An antibody Fv against a bacterial anticodon-binding domain

The target was a bacterial anticodon-binding domain-containing protein, possibly just one domain of it.

Target sequence: MAVFPLLRNKPALVEKARGIYQQIKNMTSRLVMFDDNGNIGKRYRRQDEIGTPWCVTIDFQTLEDDTVTLRARDTGEQERVAIDNLIDRMGEGSKI

Starting Fv: VH: QVQLVQSGAEVKKPGASVKVSCKASGYTFTEYWMNWVRQAPGQGLEWIGVIDPNKDKTWLDQKFKDRVTITVDKSTSTAYMELSSLRSEDTAVYYCARLDPGYMYIDYWGQGTLVTVSS VL: EIVLTQSPATLSLSPGERATLSCRASESGNYYGIFLFNWFQQKPGQPPKLLIHATDELASGVPSRFSGSGSGTDFTLTISSLEPEDFAVYFCQQIYKGIHTFGGGTKVEIK

Backbone model:
Amino acid sequence: MAVFPLLRNKPALVEKARGIYQQIKNMTSRLVMFDDNGNIGKRYRRQDEIGTPWCVTIDFQTLEDDTVTLRARDTGEQERVAIDNLIDRMGEGSKI
Amino acid sequence: QVQLVQSGAEVKKPGASVKVSCKASGYTFTEYWMNWVRQAPGQGLEWIGVIDPNKDKTWLDQKFKDRVTITVDKSTSTAYMELSSLRSEDTAVYYCARLDPGYMYIDYWGQGTLVTVSS
Amino acid sequence: EIVLTQSPATLSLSPGERATLSCRASESGNYYGIFLFNWFQQKPGQPPKLLIHATDELASGVPSRFSGSGSGTDFTLTISSLEPEDFAVYFCQQIYKGIHTFGGGTKVEIK
Repeated sequence: MAVFPLLRNKPALVEKARGIYQQIKNMTSRLVMFDDNGNIGKRYRRQDEIGTPWCVTIDFQTLEDDTVTLRARDTGEQERVAIDNLIDRMGEGSKI
Repeated sequence: QVQLVQSGAEVKKPGASVKVSCKASGYTFTEYWMNWVRQAPGQGLEWIGVIDPNKDKTWLDQKFKDRVTITVDKSTSTAYMELSSLRSEDTAVYYCARLDPGYMYIDYWGQGTLVTVSS
Repeated sequence: EIVLTQSPATLSLSPGERATLSCRASESGNYYGIFLFNWFQQKPGQPPKLLIHATDELASGVPSRFSGSGSGTDFTLTISSLEPEDFAVYFCQQIYKGIHTFGGGTKVEIK
């Protein structure tokens, strides 16, 4: 799993994304990465190249309602989910 | 493939109402907000309001709040703006414009609907 | 009521020149330490096109000669070297506390 701020030059987004990254790391034993290099499109391509199954993006809507965008590599589909529901959406086997 | 297709031009008399539609396609309608913006001939852009279709929540410019109603029909992916008590100064092109609440910007605009108010 | 004042109303320049467009807000729109301040280009008969968002973020597909800056109440769009296709009207927009406000526009015209 990879966690991104939408925009790297916006401290509020980066700080929120780092906080969510730490929360997710505490909720699972799976590899969780933080990536704020380049723009969002370059980050998606970088993660697709190494086979990362899930990407989480923190945006301005996240600041308002604590929802994030969850993107599945295999389908390219994305949905907006509450942070509390992330582990359930990624599957039951990802807990720990 | 995102498209916002608006209803056709309208001619109205002062005191009447107009309802402009905006049919969205090519995206998940409830994940984006819909702005309404107007432009009088030779003039600048004027914000009317915005709706979050998922929460059915609206924000309106104070100068329109008593005359405008913004609604959506989620089953047809269509947004509506109704402006009542029309005046000649309401003559404008009316745009729907999709807002990405993740970026907080407008990324797609409808083709515009000319509303002419004349006696 | 929030007002955005764009200056100048008209900017007459030649291709290759630097354009500097100002936008002043009547209220500062600090949003979690960020200013949600956008810039649009409009050509005759077309809807507006996004150029800059969040003060200084270049929109996808927009040439790098466009840049944005500012904070508080004072914001600037810069075109480093005008191309023939850049002669158009430019609008600023502020988003603050659910209210969206547009400026009156700056027309950039060929000298």

The site combined helical residues (A12, L13, F60, Q61, L63, E64), loop residues (L6, L7, N9, K10, D59) and R80 on a strand. We will mark the binder's heavy and light chains H: and L:, numbered sequentially along each, and leave target residues unprefixed. Every structure and binding effect here was a computed estimate, and none was measured. Each step made replacements in the incumbent, the best design up to then.

1. We began with H:G102A+L:Y31F+L:G98K, and the result was predicted to bind more tightly than the starting design. In CDR-H3, H:A102 kept glycine's backbone hydrogen bond with F60 and added packing on D59. In CDR-L1, L:F31 gave up a hydrogen bond to E64 but packed on both E64 and F60. In CDR-L3, L:K98 formed a salt bridge with E64, where glycine had made no steady contact. H:K55 lost its salt bridge with D65. The three replacements shared the credit and entered the incumbent together.

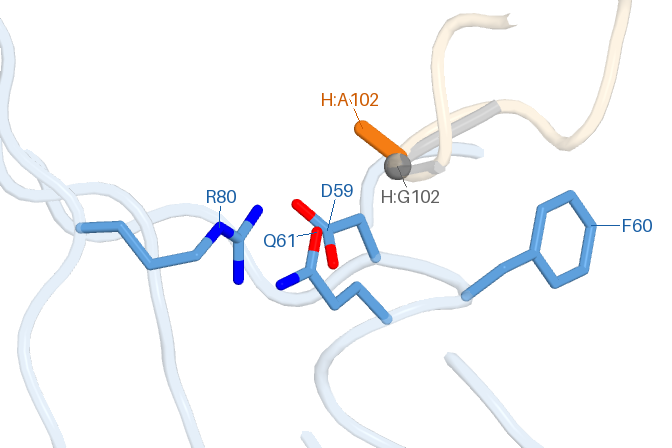
H:G102A with target D59, F60, Q61 and R80; close-ups show old side chains in gray, new ones in orange and target residues in blue. Only one of the repeated predictions is pictured each time, with dashes for its possible hydrogen bonds; only those that persist from model to model count as bonds in the text.

2. Judged against the incumbent, L:E57D made no appreciable change to predicted binding. The shorter CDR-L2 acid kept the salt bridge with K10 and traded packing on L7 and K10 for a hydrogen bond to N9, while L:A54 gained packing on F60. These changes apparently balanced, and the incumbent stayed.

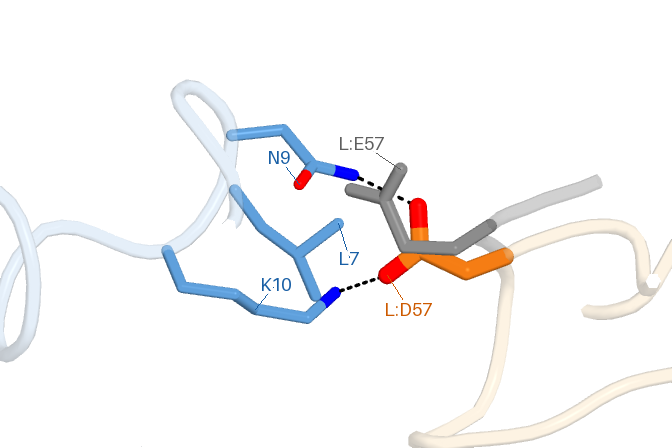
L:E57D with target L7, N9 and K10.

3. The complex bearing H:Y103P was modelled as looser than the incumbent's. Tyrosine had packed on L6, whereas proline only grazed L6 and F60, presumably lacking the reach. L:E57 also let go of K10 and hydrogen-bonded to N9. We kept tyrosine.

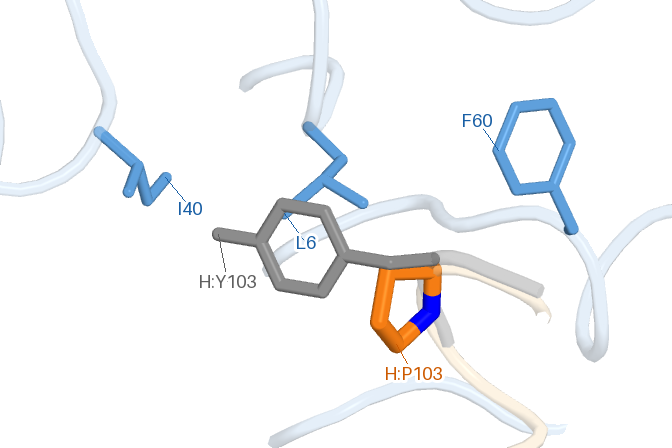
H:Y103P with target L6, I40 and F60.

4. With L:Y32D, binding was expected to decrease. This CDR-L1 tyrosine had packed on L63 and hydrogen-bonded to its backbone and to E64. Aspartate merely brushed A12, and a short acid probably suited neither the leucine nor the nearby glutamate. L:F31 shifted from F60 to L63, and L:E57 lost its salt bridge. The replacement was dropped.

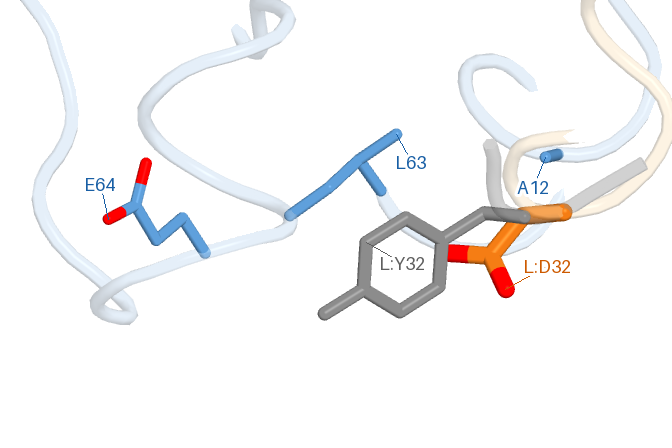
L:Y32D with target A12, L63 and E64.

5. For H:Y103Q+L:I34K, predicted binding was far lower. H:Y103 had rested on L6, and L:I34 in CDR-L1 on K10 and F60, but the variant could not be placed reliably on the target. A lysine beside K10 and a hydrophobic ring was a plausible culprit, though the glutamine may have contributed. Neither was kept.

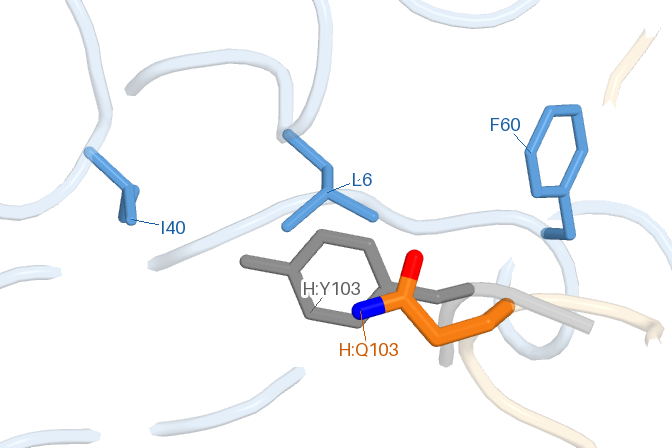
H:Y103Q with target L6, I40 and F60.

6. As a result of H:P101S, predicted affinity was neither gained nor lost. This CDR-H3 proline had packed on Q61 and shared a backbone hydrogen bond with it. Serine offered a hydrogen bond to Q61 instead, while L:F31 gained packing on L63 and L:A54 on F60. Either residue seemed to serve, and proline remained.

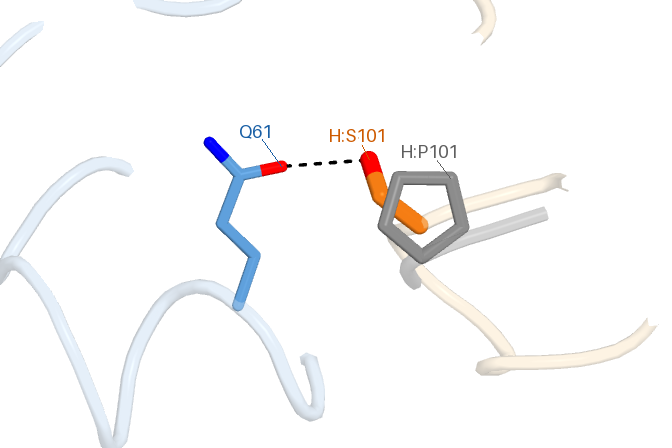
H:P101S with target Q61.

7. Next came H:L99F, which gave a tighter predicted binder than the incumbent. Neither residue at this CDR-H3 position touched the target steadily, so the contacts offered no explanation. The larger ring may have supported the loop from within. H:F99 was carried forward.

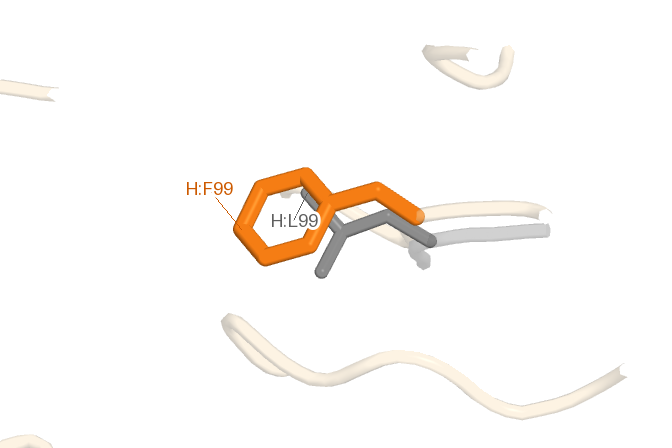
H:L99F, with no target residue close enough to be drawn.

8. Against this new incumbent, H:A102W greatly diminished predicted binding. Alanine had sat against D59 with its backbone bonded to F60, and with tryptophan no dependable arrangement emerged. So close an approach probably left no room for an indole. Alanine stayed.

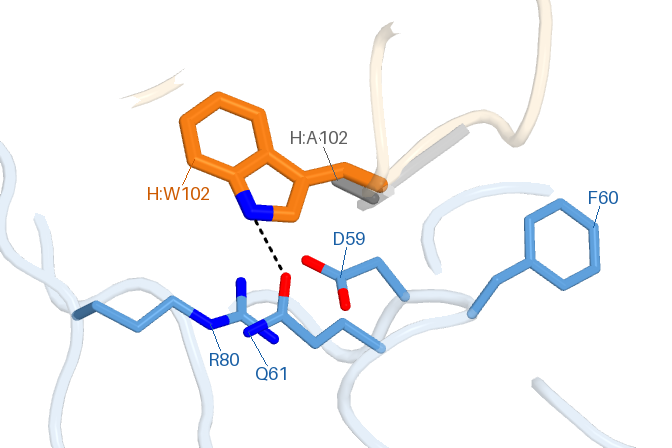
H:A102W with target D59, F60, Q61 and R80.

9. The complex with H:A102Q+H:Y103M was predicted to be looser. Glutamine kept alanine's contacts and also reached Q61 and R80, while methionine still packed on L6. However, H:P101 lost its backbone bond with Q61, and L:E57 its packing on K10. The longer residue at H:102 may have nudged the loop, but the two effects were inseparable. We discarded both.

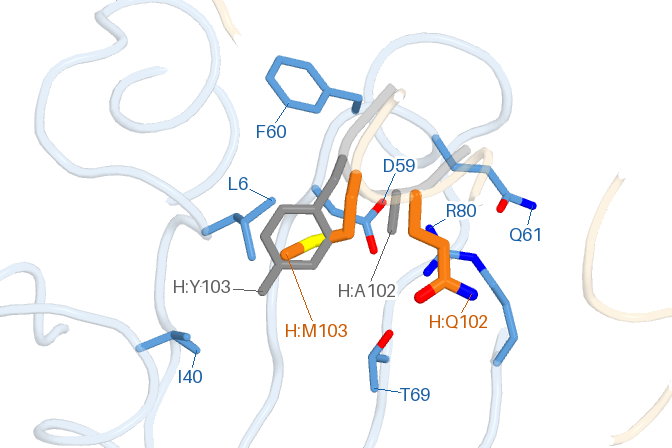
H:A102Q+H:Y103M with target L6, D59, F60, Q61 and R80.

10. Once H:P101S+L:F31K+L:E57M was introduced, binding was expected to fall. Serine again hydrogen-bonded to Q61. L:K31 made no steady contact where phenylalanine had packed on F60 and E64, and L:M57 kept packing on K10 but lost L7 and the salt bridge. New packing elsewhere, on L7, F60 and Q61, did not compensate. Since serine alone had been neutral earlier, suspicion fell on the light chain. The incumbent stood.

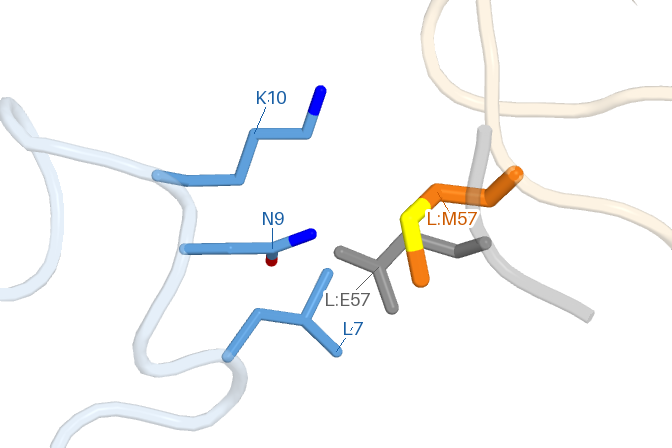
L:E57M with target L7, N9 and K10.

11. For L:Y32M+L:I34F+L:D56L, modelled binding was much lower, and no credible docking was found. The set removed tyrosine's hydrogen bond to the L63 backbone, enlarged the residue lodged among K10, A12 and F60, and took away the CDR-L2 aspartate's salt bridge with K10. Any of these could have mattered, and none was adopted.

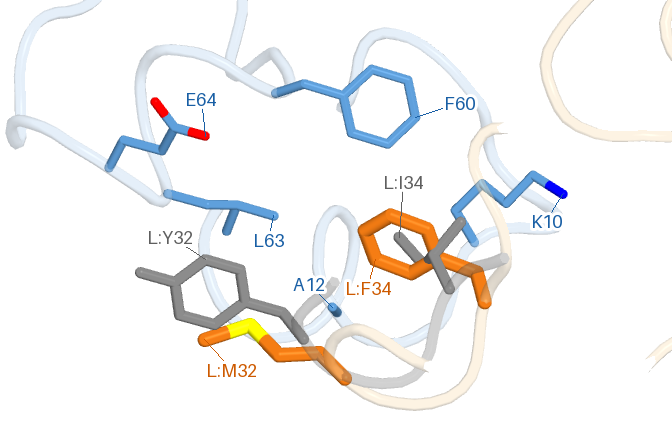
L:I34F+L:Y32M with target K10, A12, F60, L63 and E64.

12. With H:A102N+L:Y32H, predicted affinity was lost. Asparagine retained the D59 and F60 contacts and added a hydrogen bond to R80, but H:P101 again lost its backbone bond with Q61. Histidine packed on L63 without tyrosine's hydrogen bond. As in step 9, reaching R80 brought no net benefit, and the pair was set aside.

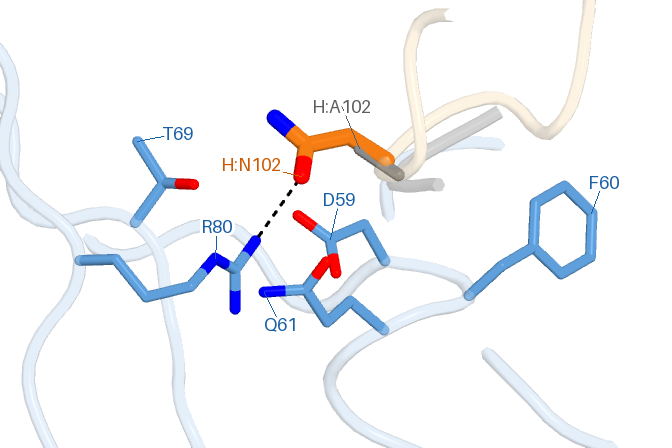
H:A102N with target D59, F60, Q61 and R80.

13. We then evaluated H:Y103H+L:E57N, and the binder was predicted to be tighter than the incumbent. Histidine preserved the packing on L6. Asparagine released K10, still packed on L7 and hydrogen-bonded to N9, as L:D56 now did too. The gain came despite losing the L:57 salt bridge and the H:P101 backbone bond with Q61, so neither seemed essential. Bonding to N9 may have helped, though neither replacement was tested alone. Both were carried forward.

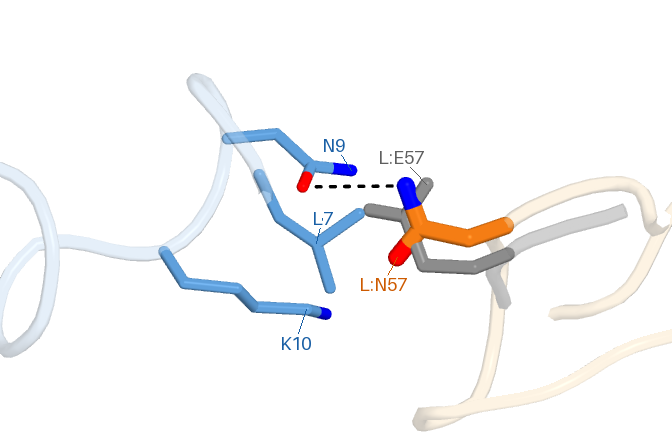
L:E57N with target L7, N9 and K10.

14. Judged against that incumbent, H:E31R+H:M104Q+L:K97N left predicted binding about unchanged. In CDR-H1, arginine replaced a glutamate with no steady contact and brought like charge near R80. In CDR-H3, glutamine packed on F60 as methionine had. L:97, in CDR-L3, had no steady contact either way. Nothing was retained.

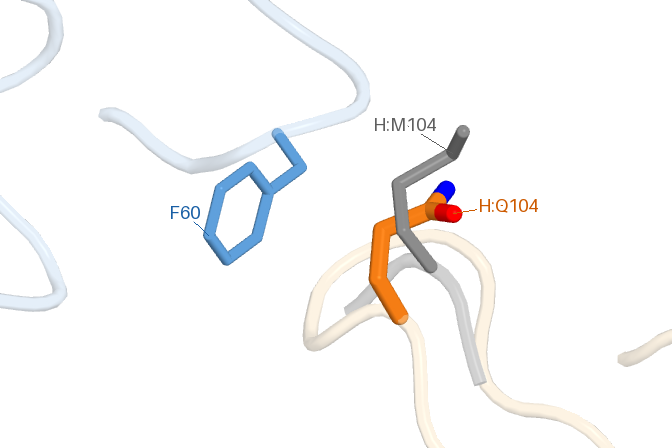
H:M104Q with target F60.

15. The complex bearing H:M104Q alone was likely no different from the incumbent's in predicted strength. Glutamine again lay against F60, and L:Y32 gained packing on E64. A similarly long, flexible side chain apparently sufficed even with a polar tip. Methionine stayed.

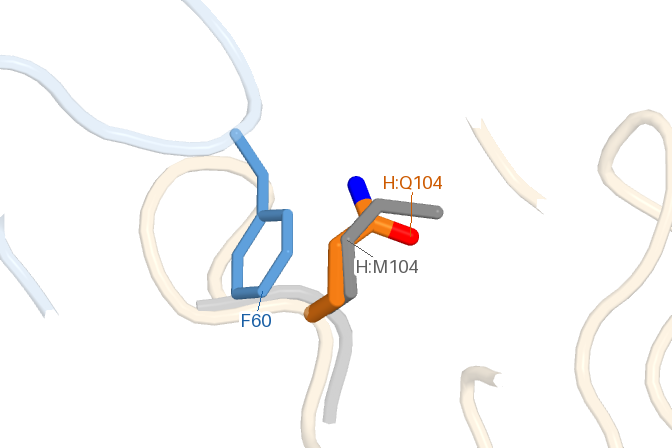
H:M104Q with target F60.

16. With L:F31Y+L:Y32H, binding was expected to stay level. L:Y31 regained its hydrogen bond to E64 and packed on F60 and E64, but no longer on L63. L:H32 packed on L63 without bonding to its backbone, and L:I34 lost touch with A12. One hydrogen bond may have offset the other, or histidine was simply tolerated, which would point to H:A102N in step 12. The incumbent remained.

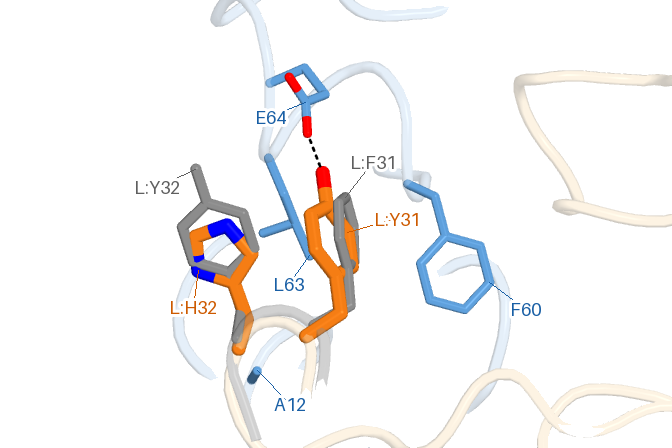
L:F31Y+L:Y32H with target A12, F60, L63 and E64.

The best design was thus that of step 13, carrying H:L99F+H:G102A+H:Y103H+L:Y31F+L:E57N+L:G98K. Its predicted binding was far better than the start's, with moderate confidence in the modelled interface.

Final Fv: VH: QVQLVQSGAEVKKPGASVKVSCKASGYTFTEYWMNWVRQAPGQGLEWIGVIDPNKDKTWLDQKFKDRVTITVDKSTSTAYMELSSLRSEDTAVYYCARFDPAHMYIDYWGQGTLVTVSS VL: EIVLTQSPATLSLSPGERATLSCRASESGNFYGIFLFNWFQQKPGQPPKLLIHATDNLASGVPSRFSGSGSGTDFTLTISSLEPEDFAVYFCQQIYKKIHTFGGGTKVEIK

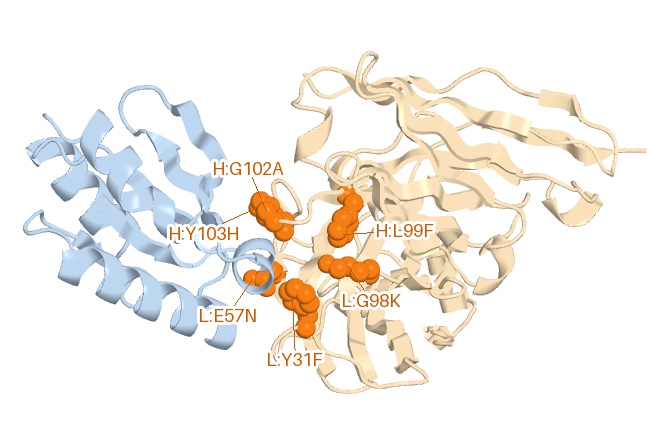
The whole final complex, with the target pale blue, the binder pale orange and side chains that differ from the start as orange spheres.

So what did this target want? The predictions favored surrounding F60 with L:F31, L:I34, L:L36 and methionine or glutamine at H:104, while a small alanine at H:102 allowed a backbone hydrogen bond. They favored rings at L:31 and L:32 along L63 and E64, with L:K98 answering E64's charge. On the L6 to K10 loop, the preferred design placed histidine at H:103 against L6, L:H53 against L7, the L:A54 backbone and acidic L:D56 on K10, and a polar L:N57 beside N9. Phenylalanine at H:99 helped without steady target contact.

The predictions argued against tryptophan at H:102, proline at H:103 and aspartate at L:32. Less certainly, because these came only in combinations, they disfavored glutamine or asparagine at H:102, lysine at L:31, lysine or phenylalanine at L:34, and giving up the acid at L:56.